Swapping Side Chains on an Antibody Against an Acyl Carrier Protein

The target is an acyl carrier protein from Pedobacter, possibly one domain of a longer chain. Proteins of this family are small, acidic and helical, and carry growing acyl chains on a cofactor attached to a conserved serine.

Target sequence: MNINQSEVLQIIATALECEPASLNLDSALGQHYNWDSFGHLSIMVALENKYNIEISEENIVKLQSVNDILNFISSQ

The binder is an antibody Fv, with a heavy chain (HC) and a light chain (LC). Residues are numbered sequentially along each chain as shown.

Starting binder: VH: QVQLQESGPGLVKPSQTLSLSCTVSGGSLNSFRNIFSWIRQYPGKGLEWIGYIAYFYPPKYNPSLKSRITISQHTSENQFSLKLNSVTVADTAVYYCARYRLTTVRITGNIIWGQGTMVTVSS VL: QSVLTQPPSASGSPGQSVTISCTGTSSDVGFFNDVSWYQHHPGKAPKLIISENGKRASGVPDRFSGSKSGNTASLTVSGLQAEDEAEYYCSSLGSDRQIVFGGGTKLTVL

Here is the predicted structure of the unmutated complex.
């Protein structure tokens, strides 16, 4: 899947209630404002809905950083 | 088609632990897209959120009750539970379990309540 | 104790409209905080009537409507009927991702 990095950052920022500019490739679960367990699930559901994909429990555990998310969405 | 049913004792003595279960039918606890919650209503008063839990994540609790609450999932029985320690008469309420469904970046969409179970704390 | 502020009561005659307010902080009823409304008849489970500030739940008549402006959400019941007599609660996912409720409004149909 071809992806727009700024689109993915906007989705993550909306789920975390933060500015997209506060995020970078290393931003991750437990390491960024509002990126706790609930924030993470909110990101996962938002990505599923936006890209019409299914994210498994195994992948939710693996997808911890912005970079991880970008690579995963690209491979879909 | 998802249904929730609370079960547990209707009467609990002060200082004991209140234990309630919520059985989920027509759906599964094993979806991170569902958040399961306990809520109570005091006699003649409004609703108070107790806490919620999602599959494979630790629960989140109302800070005012946090030191006394444990919410757990029992996925093999398709149930989740509430334990409230050291109850007093002030814990007398109707207890509801509920399901919230994550459908967007925020909690919205279908929210399903159980029928409620009355718990009286009395000597 | 309720985090969100609702009037304790409201009333109207059959066929009229009534609006119930729900006010909170910008962290509880702000741009990012979708408000839901529940109808509660005594002895029954609360029933979702409005989600996402104004989206009617399945089977809810279109005389129920919701909106949000600033830090106040509103539930409007038009064409009041006797069956609308109930308690109405607003709710949102508030600060620190805690679920919060209003204190409830007892709607009386005169």
């Amino acid at each position: 899947m071809n992806i727009n990095q700024s689109e993915v950052l906007q989705i993550i920022a909306t789920a975390l209630e933060c500015e997209p500019a506060s995020l970078n490739l290393d931003s991750a679960l437990g390491q960024h404002y509002n990126w706790d367990s609930f924030g993470h699930l909110s990101i996962m559901v938002a990505l599923e809905n936006k890209y019409n994909i299914e994210i498994s429990e195994e992948n939710i555990v693996k997808l911890q950083s912005v970079n991880d998310i970008l690579n995963f969405i690209s491979s879909q | 088609q998802v249904q929730l049913q609370e079960s547990g004792p209707g009467l609990v003595k002060p200082s004991q632990t209140l234990s309630l279960s919520c059985t989920v039918s027509g759906g599964s606890l094993n979806s991170f897209r569902n958040i399961f919650s306990w809520i109570r209503q005091y006699p003649g008063k409004g609703l108070e959120w107790i806490g919620y839990i999602a599959y494979f994540y630790p629960p989140k609790y109302n800070p005012s009750l946090k030191s006394r609450i444990t919410i757990s999932q029992h996925t093999s029985e398709n149930q989740f539970s509430l334990k409230l320690n050291s109850v007093t008469v002030a814990d007398t309420a109707v207890y509801y379990c509920a399901r919230y469904r994550l459908t967007t970046v925020r909690i919205t969409g279908n929210i399903i309540w159980g029928q409620g179970t009355m718990v009286t704390v009395s000597s | 104790q309720s985090v969100l502020t609702q009037p304790p009561s409201a009333s109207g005659s059959p066929g009229q409209s009534v609006t119930i307010s729900c006010t909170g902080t910008s962290s509880d009823v702000g741009f990012f905080n979708d408000v839901s409304w529940y109808q509660h008849h005594p002895g029954k489970a609360p029933k979702l009537i409005i989600s996402e500030n104004g989206k009617r739940a399945s089977g809810v008549p279109d005389r129920f409507s919701g909106s949000k402006s600033g830090n106040t959400a509103s539930l409007t019941v038009s064409g009041l009927q006797a069956e609308d007599e109930a308690e109405y609660y607003c709710s949102s996912l508030g600060s620190d991702r805690q679920i919060v409720f209003g204190g409830g409004t007892k709607l009386t149909v005169l």

The antibody sits on two target helices and nearby loops. One helix offers greasy F38, L41 and V45, with S37 at its start and acidic E48 further along. The other offers E57 and I60. At the edge lie the acidic residues E17 and D36. HC supplies most of the contacts, including F32 against L41, V45 and I60, and R33 paired with E48.

Structures and binding outcomes here all come from computation; nothing was measured in a laboratory. Each variant below is built on the template, meaning the best design so far, and replaces it only if predicted to bind better.

1. The first variant combines HC Y57→G with LC L93→F. Its engagement with the target likely fades, so the template stays. In the template, HC Y57 lies against target S37 and L41, while LC L93 meets F38. The variant's pose is too uncertain to show what replaces these contacts. One plausible factor is that glycine has no side chain with which to cover S37 and L41.

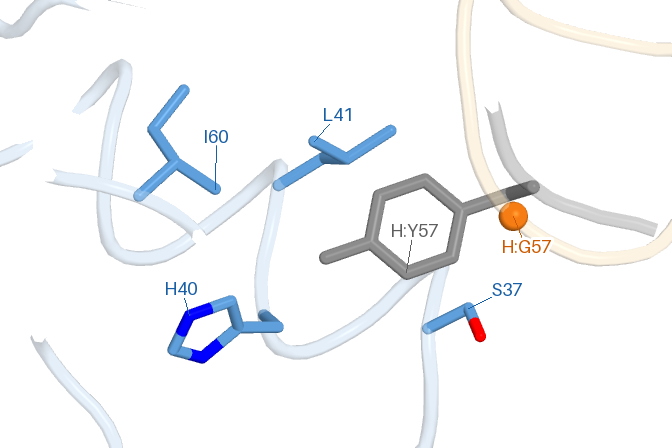
Close-up of HC Y57→G, with the old side chain gray, the new one orange and target residues S37, H40, L41 and I60 blue. Only one of the repeated predictions is pictured each time, with dashes for its possible hydrogen bonds; the text goes by what most predictions agree on, which may be fewer bonds.

2. Next comes HC F32→Y/A54→E/Y55→W/V105→I. As a result of these swaps, affinity toward the target is predicted to be lost, and the template is kept. Before the change, HC F32 nestles against L41, V45 and I60, Y55 covers E57, V105 meets T14, and A54 only grazes L41. No reliable pose emerges for the variant, so the new contacts are unknown. A charged glutamate beside greasy L41 may be a poor match, though four swaps came together.

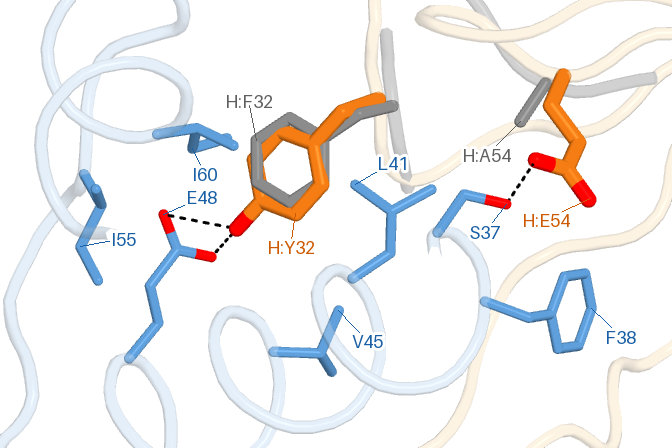
Close-up of HC F32→Y and A54→E near target S37, F38, L41, V45, E48, I55 and I60.

3. This variant carries HC F32→W/T104→E. The pair likely makes the binder tighter than the template, and both swaps are carried forward. HC W32 keeps F32's contacts with L41, V45 and I60 and adds M44 and E48. At position 104, threonine and glutamate alike only skim V45 and N49. Tryptophan's larger aromatic surface probably explains the wider coverage, but the two swaps were not tested apart.

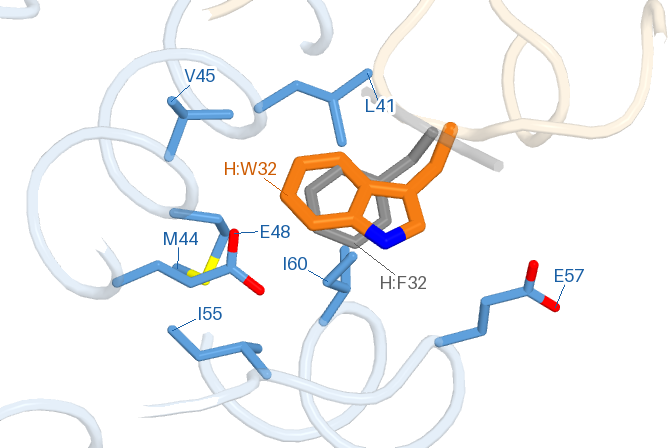
Close-up of HC F32→W near target L41, M44, V45, E48, I55, E57 and I60.

4. Here the swaps are HC Y57→L/K60→I and LC F32→Y/R97→H. The variant's engagement with the target likely intensifies, and it becomes the template. HC L57 still covers S37 and L41 and now reaches H40. HC K60 gives up a salt bridge with D36, while I60 rests on D36 and F38. LC H97 loses R97's salt bridge with D36 but hydrogen-bonds to that residue and touches N34 and F38. LC Y32 loses F32's contacts around E17, and the backbone of HC P58 gains a hydrogen bond to S37. Greasy contact with F38 may repay the lost charge pair at HC 60.

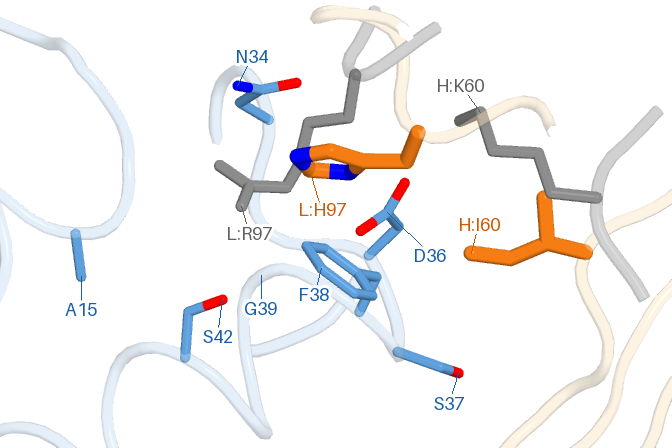
Close-up of LC R97→H and HC K60→I near target A15, N34, D36, S37, F38, G39 and S42.

5. Now HC R33→K is paired with LC Q98→H. As a result, affinity toward the target is predicted to be gained, and both swaps stay. HC K33 preserves the salt bridge with E48, as expected when one positive side chain replaces another. LC position 98 has no steady target contact before or after, and HC V105 loses its touch on A46. The contacts therefore don't explain the gain.

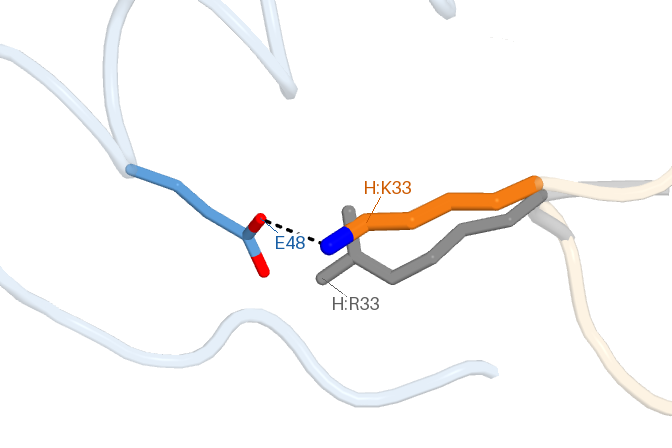
Close-up of HC R33→K near target E48.

6. Three HC swaps follow: I35→L/A54→I/L102→F. They likely make the binder tighter than the template, and all three are kept. L35 still sits against F38. I54 now rests firmly on S37 and L41, where A54 merely brushed L41. F102 holds L102's contacts with F38, L41 and V45 and adds S42, while L57 lets go of L41. The likely benefit is more greasy surface over the L41 region, although the share of each swap is unknown.

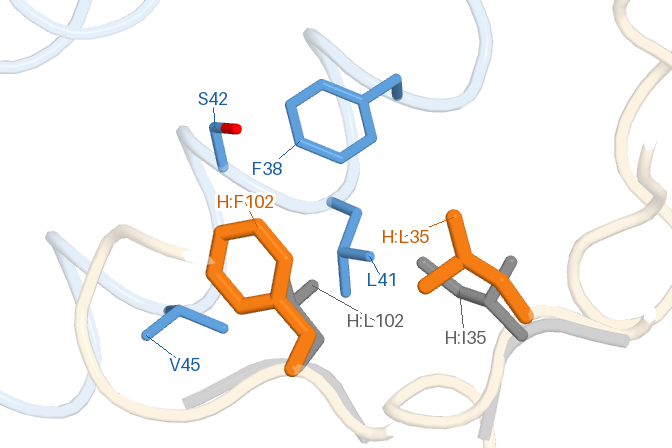
Close-up of HC L102→F and I35→L near target F38, L41, S42 and V45.

7. The next variant has HC W32→S/I54→M/L57→S/E104→Q. Its engagement with the target likely fades sharply, and the template is unchanged. In the template, W32 spans L41, M44, V45, E48, E57 and I60, and its side chain hydrogen-bonds to the backbone of I55. I54 covers S37 and L41, L57 reaches S37, H40 and I60, and E104 grazes V45 and N49. The variant's pose can't be trusted, so its contacts stay unknown. Small, polar serines at 32 and 57 probably strip away much greasy surface.

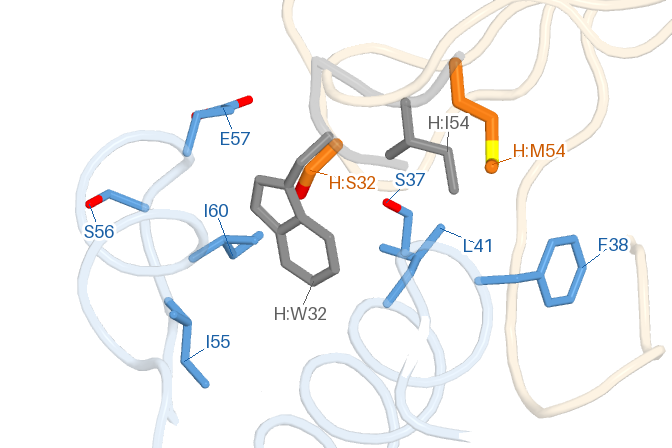
Close-up of HC W32→S and I54→M near target S37, F38, L41, I55, S56, E57 and I60.

8. This one brings HC W32→M/Y55→H/L57→S and LC S95→H. As a result, affinity toward the target is predicted to be lost by a wide margin, and the template stands. M32 keeps only E57 and I60 from tryptophan's broad footprint. H55 grazes E57 and drops V61. S57 makes a hydrogen bond to S37, but the one from P58's backbone disappears, as do I60's contacts with D36 and F38. LC H95 finds no steady partner, though LC Y32 now meets E17. Flexible methionine seems a poor stand-in for tryptophan's broad aromatic face.

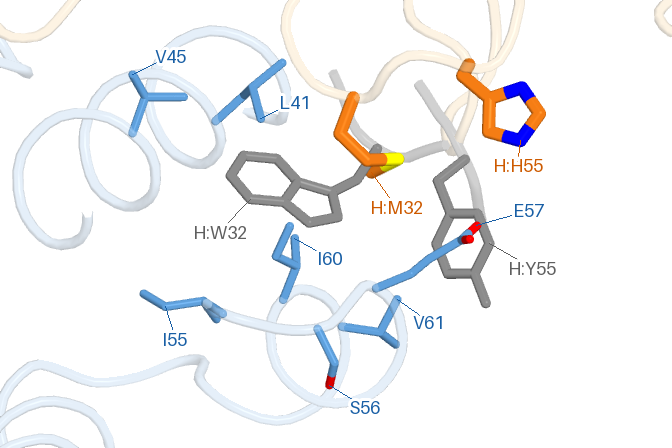
Close-up of HC W32→M and Y55→H near target L41, V45, I55, S56, E57, I60 and V61.

9. Four HC swaps come together: N30→T/S31→D/F56→G/V105→P. They likely make the binder tighter than the template, and all are carried forward. The swapped residues themselves have little contact: T30 skims E57, D31 has no steady partner, G56 skims V61, and P105 lightly meets F38 and S42. Elsewhere, W32 adds I55, K33 adds V45, and E104 gains a hydrogen bond to N49, while Y55 releases V61. The improvement may come through these neighbors, but the contacts can't assign it to any one swap.

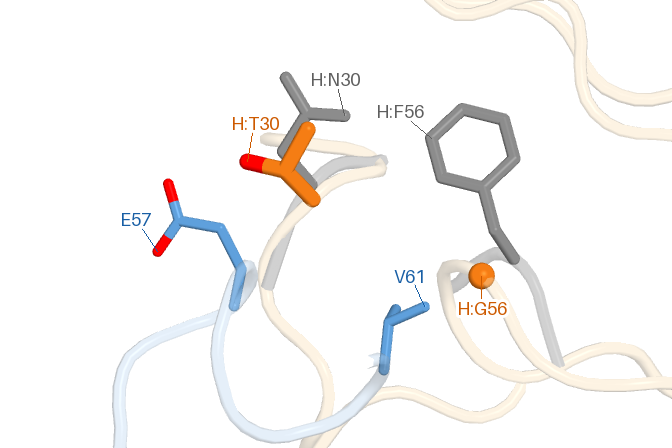
Close-up of HC N30→T and F56→G near target E57 and V61.

10. The variant with HC I60→K and LC H97→R restores the starting residue at both positions. Its engagement with the target likely fades, and the template is retained. HC K60 regains the salt bridge with D36 but loses I60's contacts with S37 and F38. LC R97 pairs with E17 and bonds to the backbone of A15, giving up H97's hydrogen bonds to N34 and D36. T103's backbone gains a hydrogen bond to N49, while K33 loses V45 and F102 loses S42 and V45. The added charge pairs apparently don't repay the lost contacts.

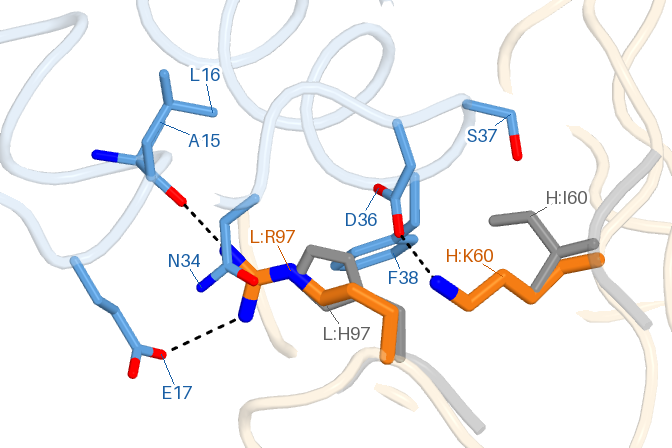
Close-up of LC H97→R and HC I60→K near target A15, L16, E17, N34, D36, S37 and F38.

11. Next are HC L29→V and LC I99→F. As a result, affinity toward the target is predicted to be neither gained nor lost, and the template is not replaced. Neither position has steady target contact before or after. The one recorded change is that LC Y32 no longer rests against E17. Distance from the target plausibly explains the small effect.

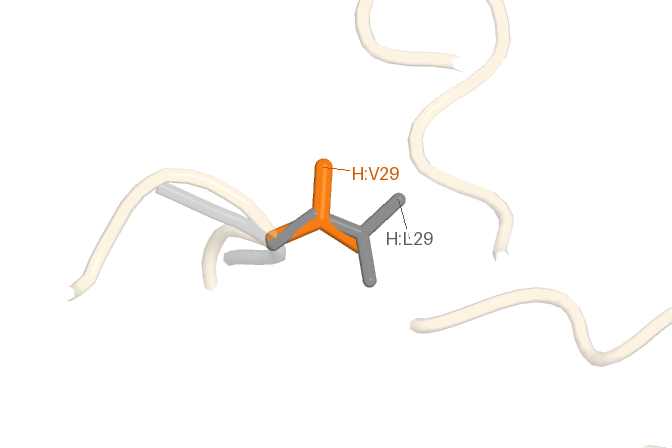
Close-up of HC L29→V, with no target residue close enough to be drawn.

12. This variant combines HC K33→R/I54→L/I60→K/F102→K. It is likely a looser binder than the template, which remains in place. R33 keeps the salt bridge with E48 but loses V45, and L54 still covers S37 and L41. K60 again trades S37 and F38 for a salt bridge with D36. K102 stays near F38, L41 and S42 but releases V45. T103's backbone bonds to N49, while E104 loses its own bond there and LC Y32 loses one to E17. A charged lysine at 102 probably suits this greasy patch poorly.

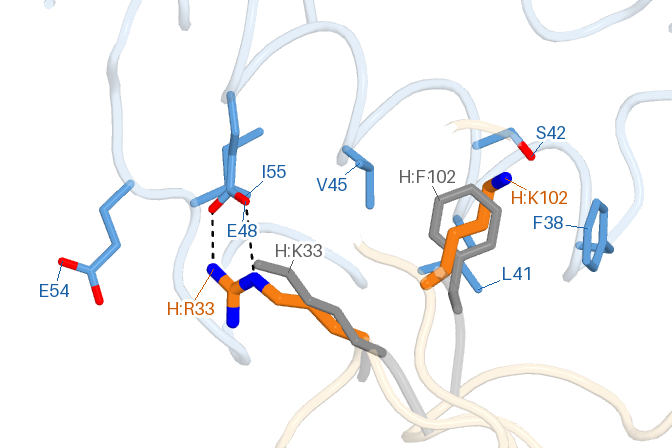
Close-up of HC F102→K and K33→R near target F38, L41, S42, V45, E48, E54 and I55.

13. Here the HC swaps are I54→L/E104→V/I107→V. The variant's engagement with the target likely fades, and the template holds. L54 keeps contact with S37 and L41. V104 loses the hydrogen bond to N49, and the shorter V107 only skims F38. W32 also releases I55, K33 releases V45, and I60 releases S37. Valine's side chain cannot hydrogen-bond, which accounts for the missing link to N49 but perhaps not for the whole decline.

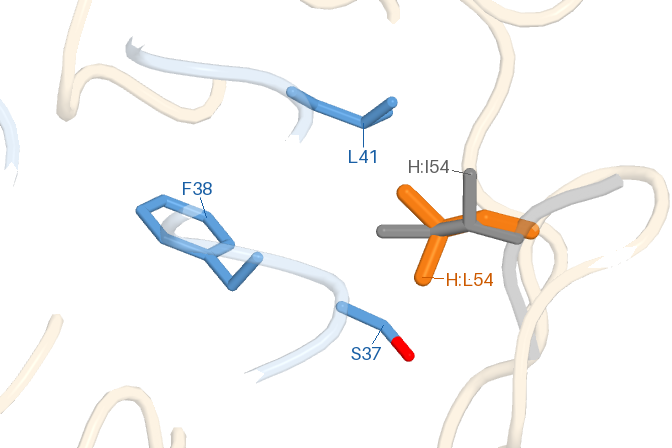
Close-up of HC I54→L near target S37, F38 and L41.

14. Now come HC G56→N/I60→W/F102→W and LC H97→R. As a result, affinity toward the target is predicted to be largely lost, and the template stays. N56 gains V61, and L35 gains L41. But W60 hardly meets D36, and W102 drops V45. LC R97 forms a salt bridge with D36 and bonds to A15's backbone, yet loses N34. K33 also loses V45, E104 its bond to N49, and LC Y32 its contact with E17. Tryptophan may simply be too bulky at HC 60 and 102.

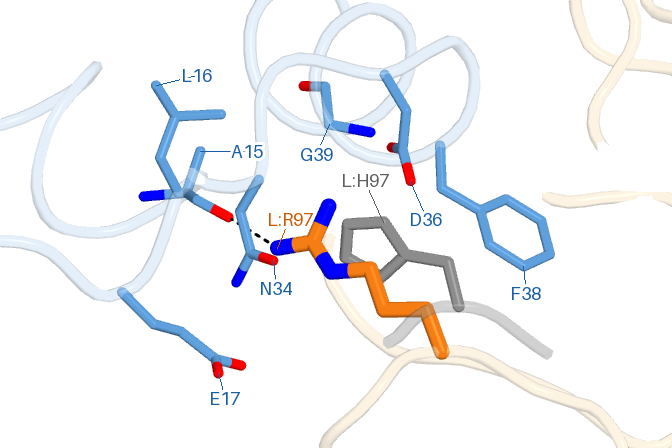
Close-up of LC H97→R near target A15, L16, E17, N34, D36, F38 and G39.

15. This variant has HC K33→S/L35→Q/Y52→I. The three swaps likely make it a far looser binder than the template, which is kept. S33 has no steady target contact, so the salt bridge with E48 and the touch on V45 vanish. Q35 only skims F38 and L41. I52 and I54 both gain F38, but F102 loses it, W32 loses M44, and LC Y32 loses its hydrogen bond to E17. Uncharged serine cannot replace lysine's pairing with E48, a likely part of the cost.

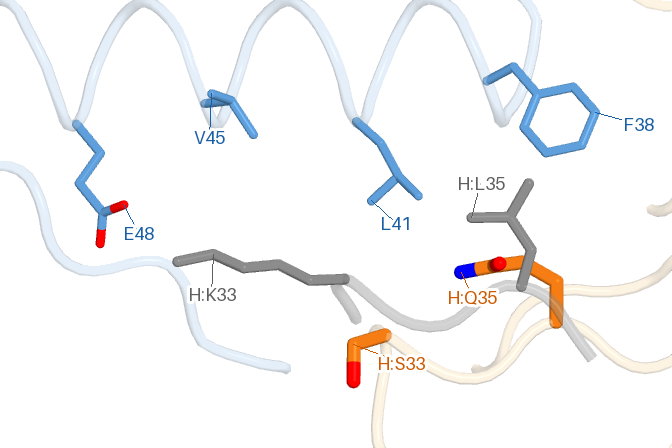
Close-up of HC K33→S and L35→Q near target F38, L41, V45 and E48.

16. The HC swaps here are T30→F/I54→P/L57→F/E104→K. The variant's engagement with the target likely fades severely, and the template is unchanged. F57 actually gains L29 and I60 while keeping S37 and H40, and P105 gains A46. Against that, P54 loses L41, K104 loses the hydrogen bond to N49, W32 loses I55, K33 loses V45, and I60 loses S37. D31 also ends up close to E57, where two negative charges would be expected to repel.

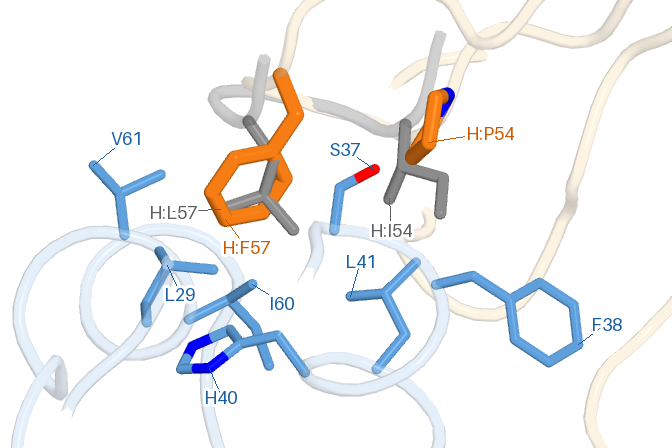
Close-up of HC L57→F and I54→P near target L29, S37, F38, H40, L41, I60 and V61.

The overall best is the variant from paragraph 9, predicted to bind far better than the starting design.

Final binder: VH: QVQLQESGPGLVKPSQTLSLSCTVSGGSLTDWKNLFSWIRQYPGKGLEWIGYIIYGLPPIYNPSLKSRITISQHTSENQFSLKLNSVTVADTAVYYCARYRFTEPRITGNIIWGQGTMVTVSS VL: QSVLTQPPSASGSPGQSVTISCTGTSSDVGFYNDVSWYQHHPGKAPKLIISENGKRASGVPDRFSGSKSGNTASLTVSGLQAEDEAEYYCSSLGSDHHIVFGGGTKLTVL

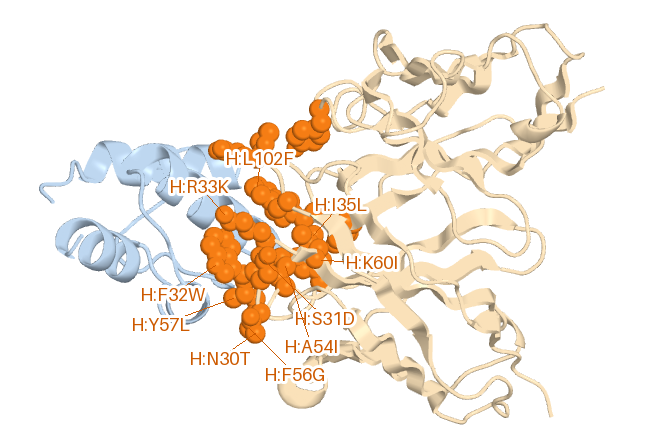
The whole final complex, with the target pale blue, the binder pale orange and the side chains that differ from the start shown as orange spheres.

What does this target want from a binder? The predictions favor a greasy, well-fitted HC surface over F38, L41, V45 and I60, framed by a few polar contacts. Swaps always came in groups, so each lesson below is a tendency rather than proof.

At HC 32, they favor tryptophan; tyrosine, serine and methionine all appeared in weaker variants. HC 33 wants a positive charge facing E48, with lysine in the best design and serine in a much weaker one. Leucine at HC 35 and phenylalanine at HC 102 suit the greasy patch, while glutamine at 35 and lysine or tryptophan at 102 came with losses.

HC 54 and 60 both favor isoleucine. Glutamate, methionine, leucine and proline fared worse at 54, as did lysine and tryptophan at 60, even though lysine there pairs with D36. HC 57 favors leucine over glycine, serine or phenylalanine. At HC 104, glutamate can hydrogen-bond to N49, and glutamine, valine and lysine all came with losses.

On LC, histidine at 97 bonds to N34 and D36, and returning to arginine accompanied a loss both times. The predictions advise against small polar residues at the greasy core, extra bulk where the fit is already close, and trading greasy contact for a charge pair at the edge.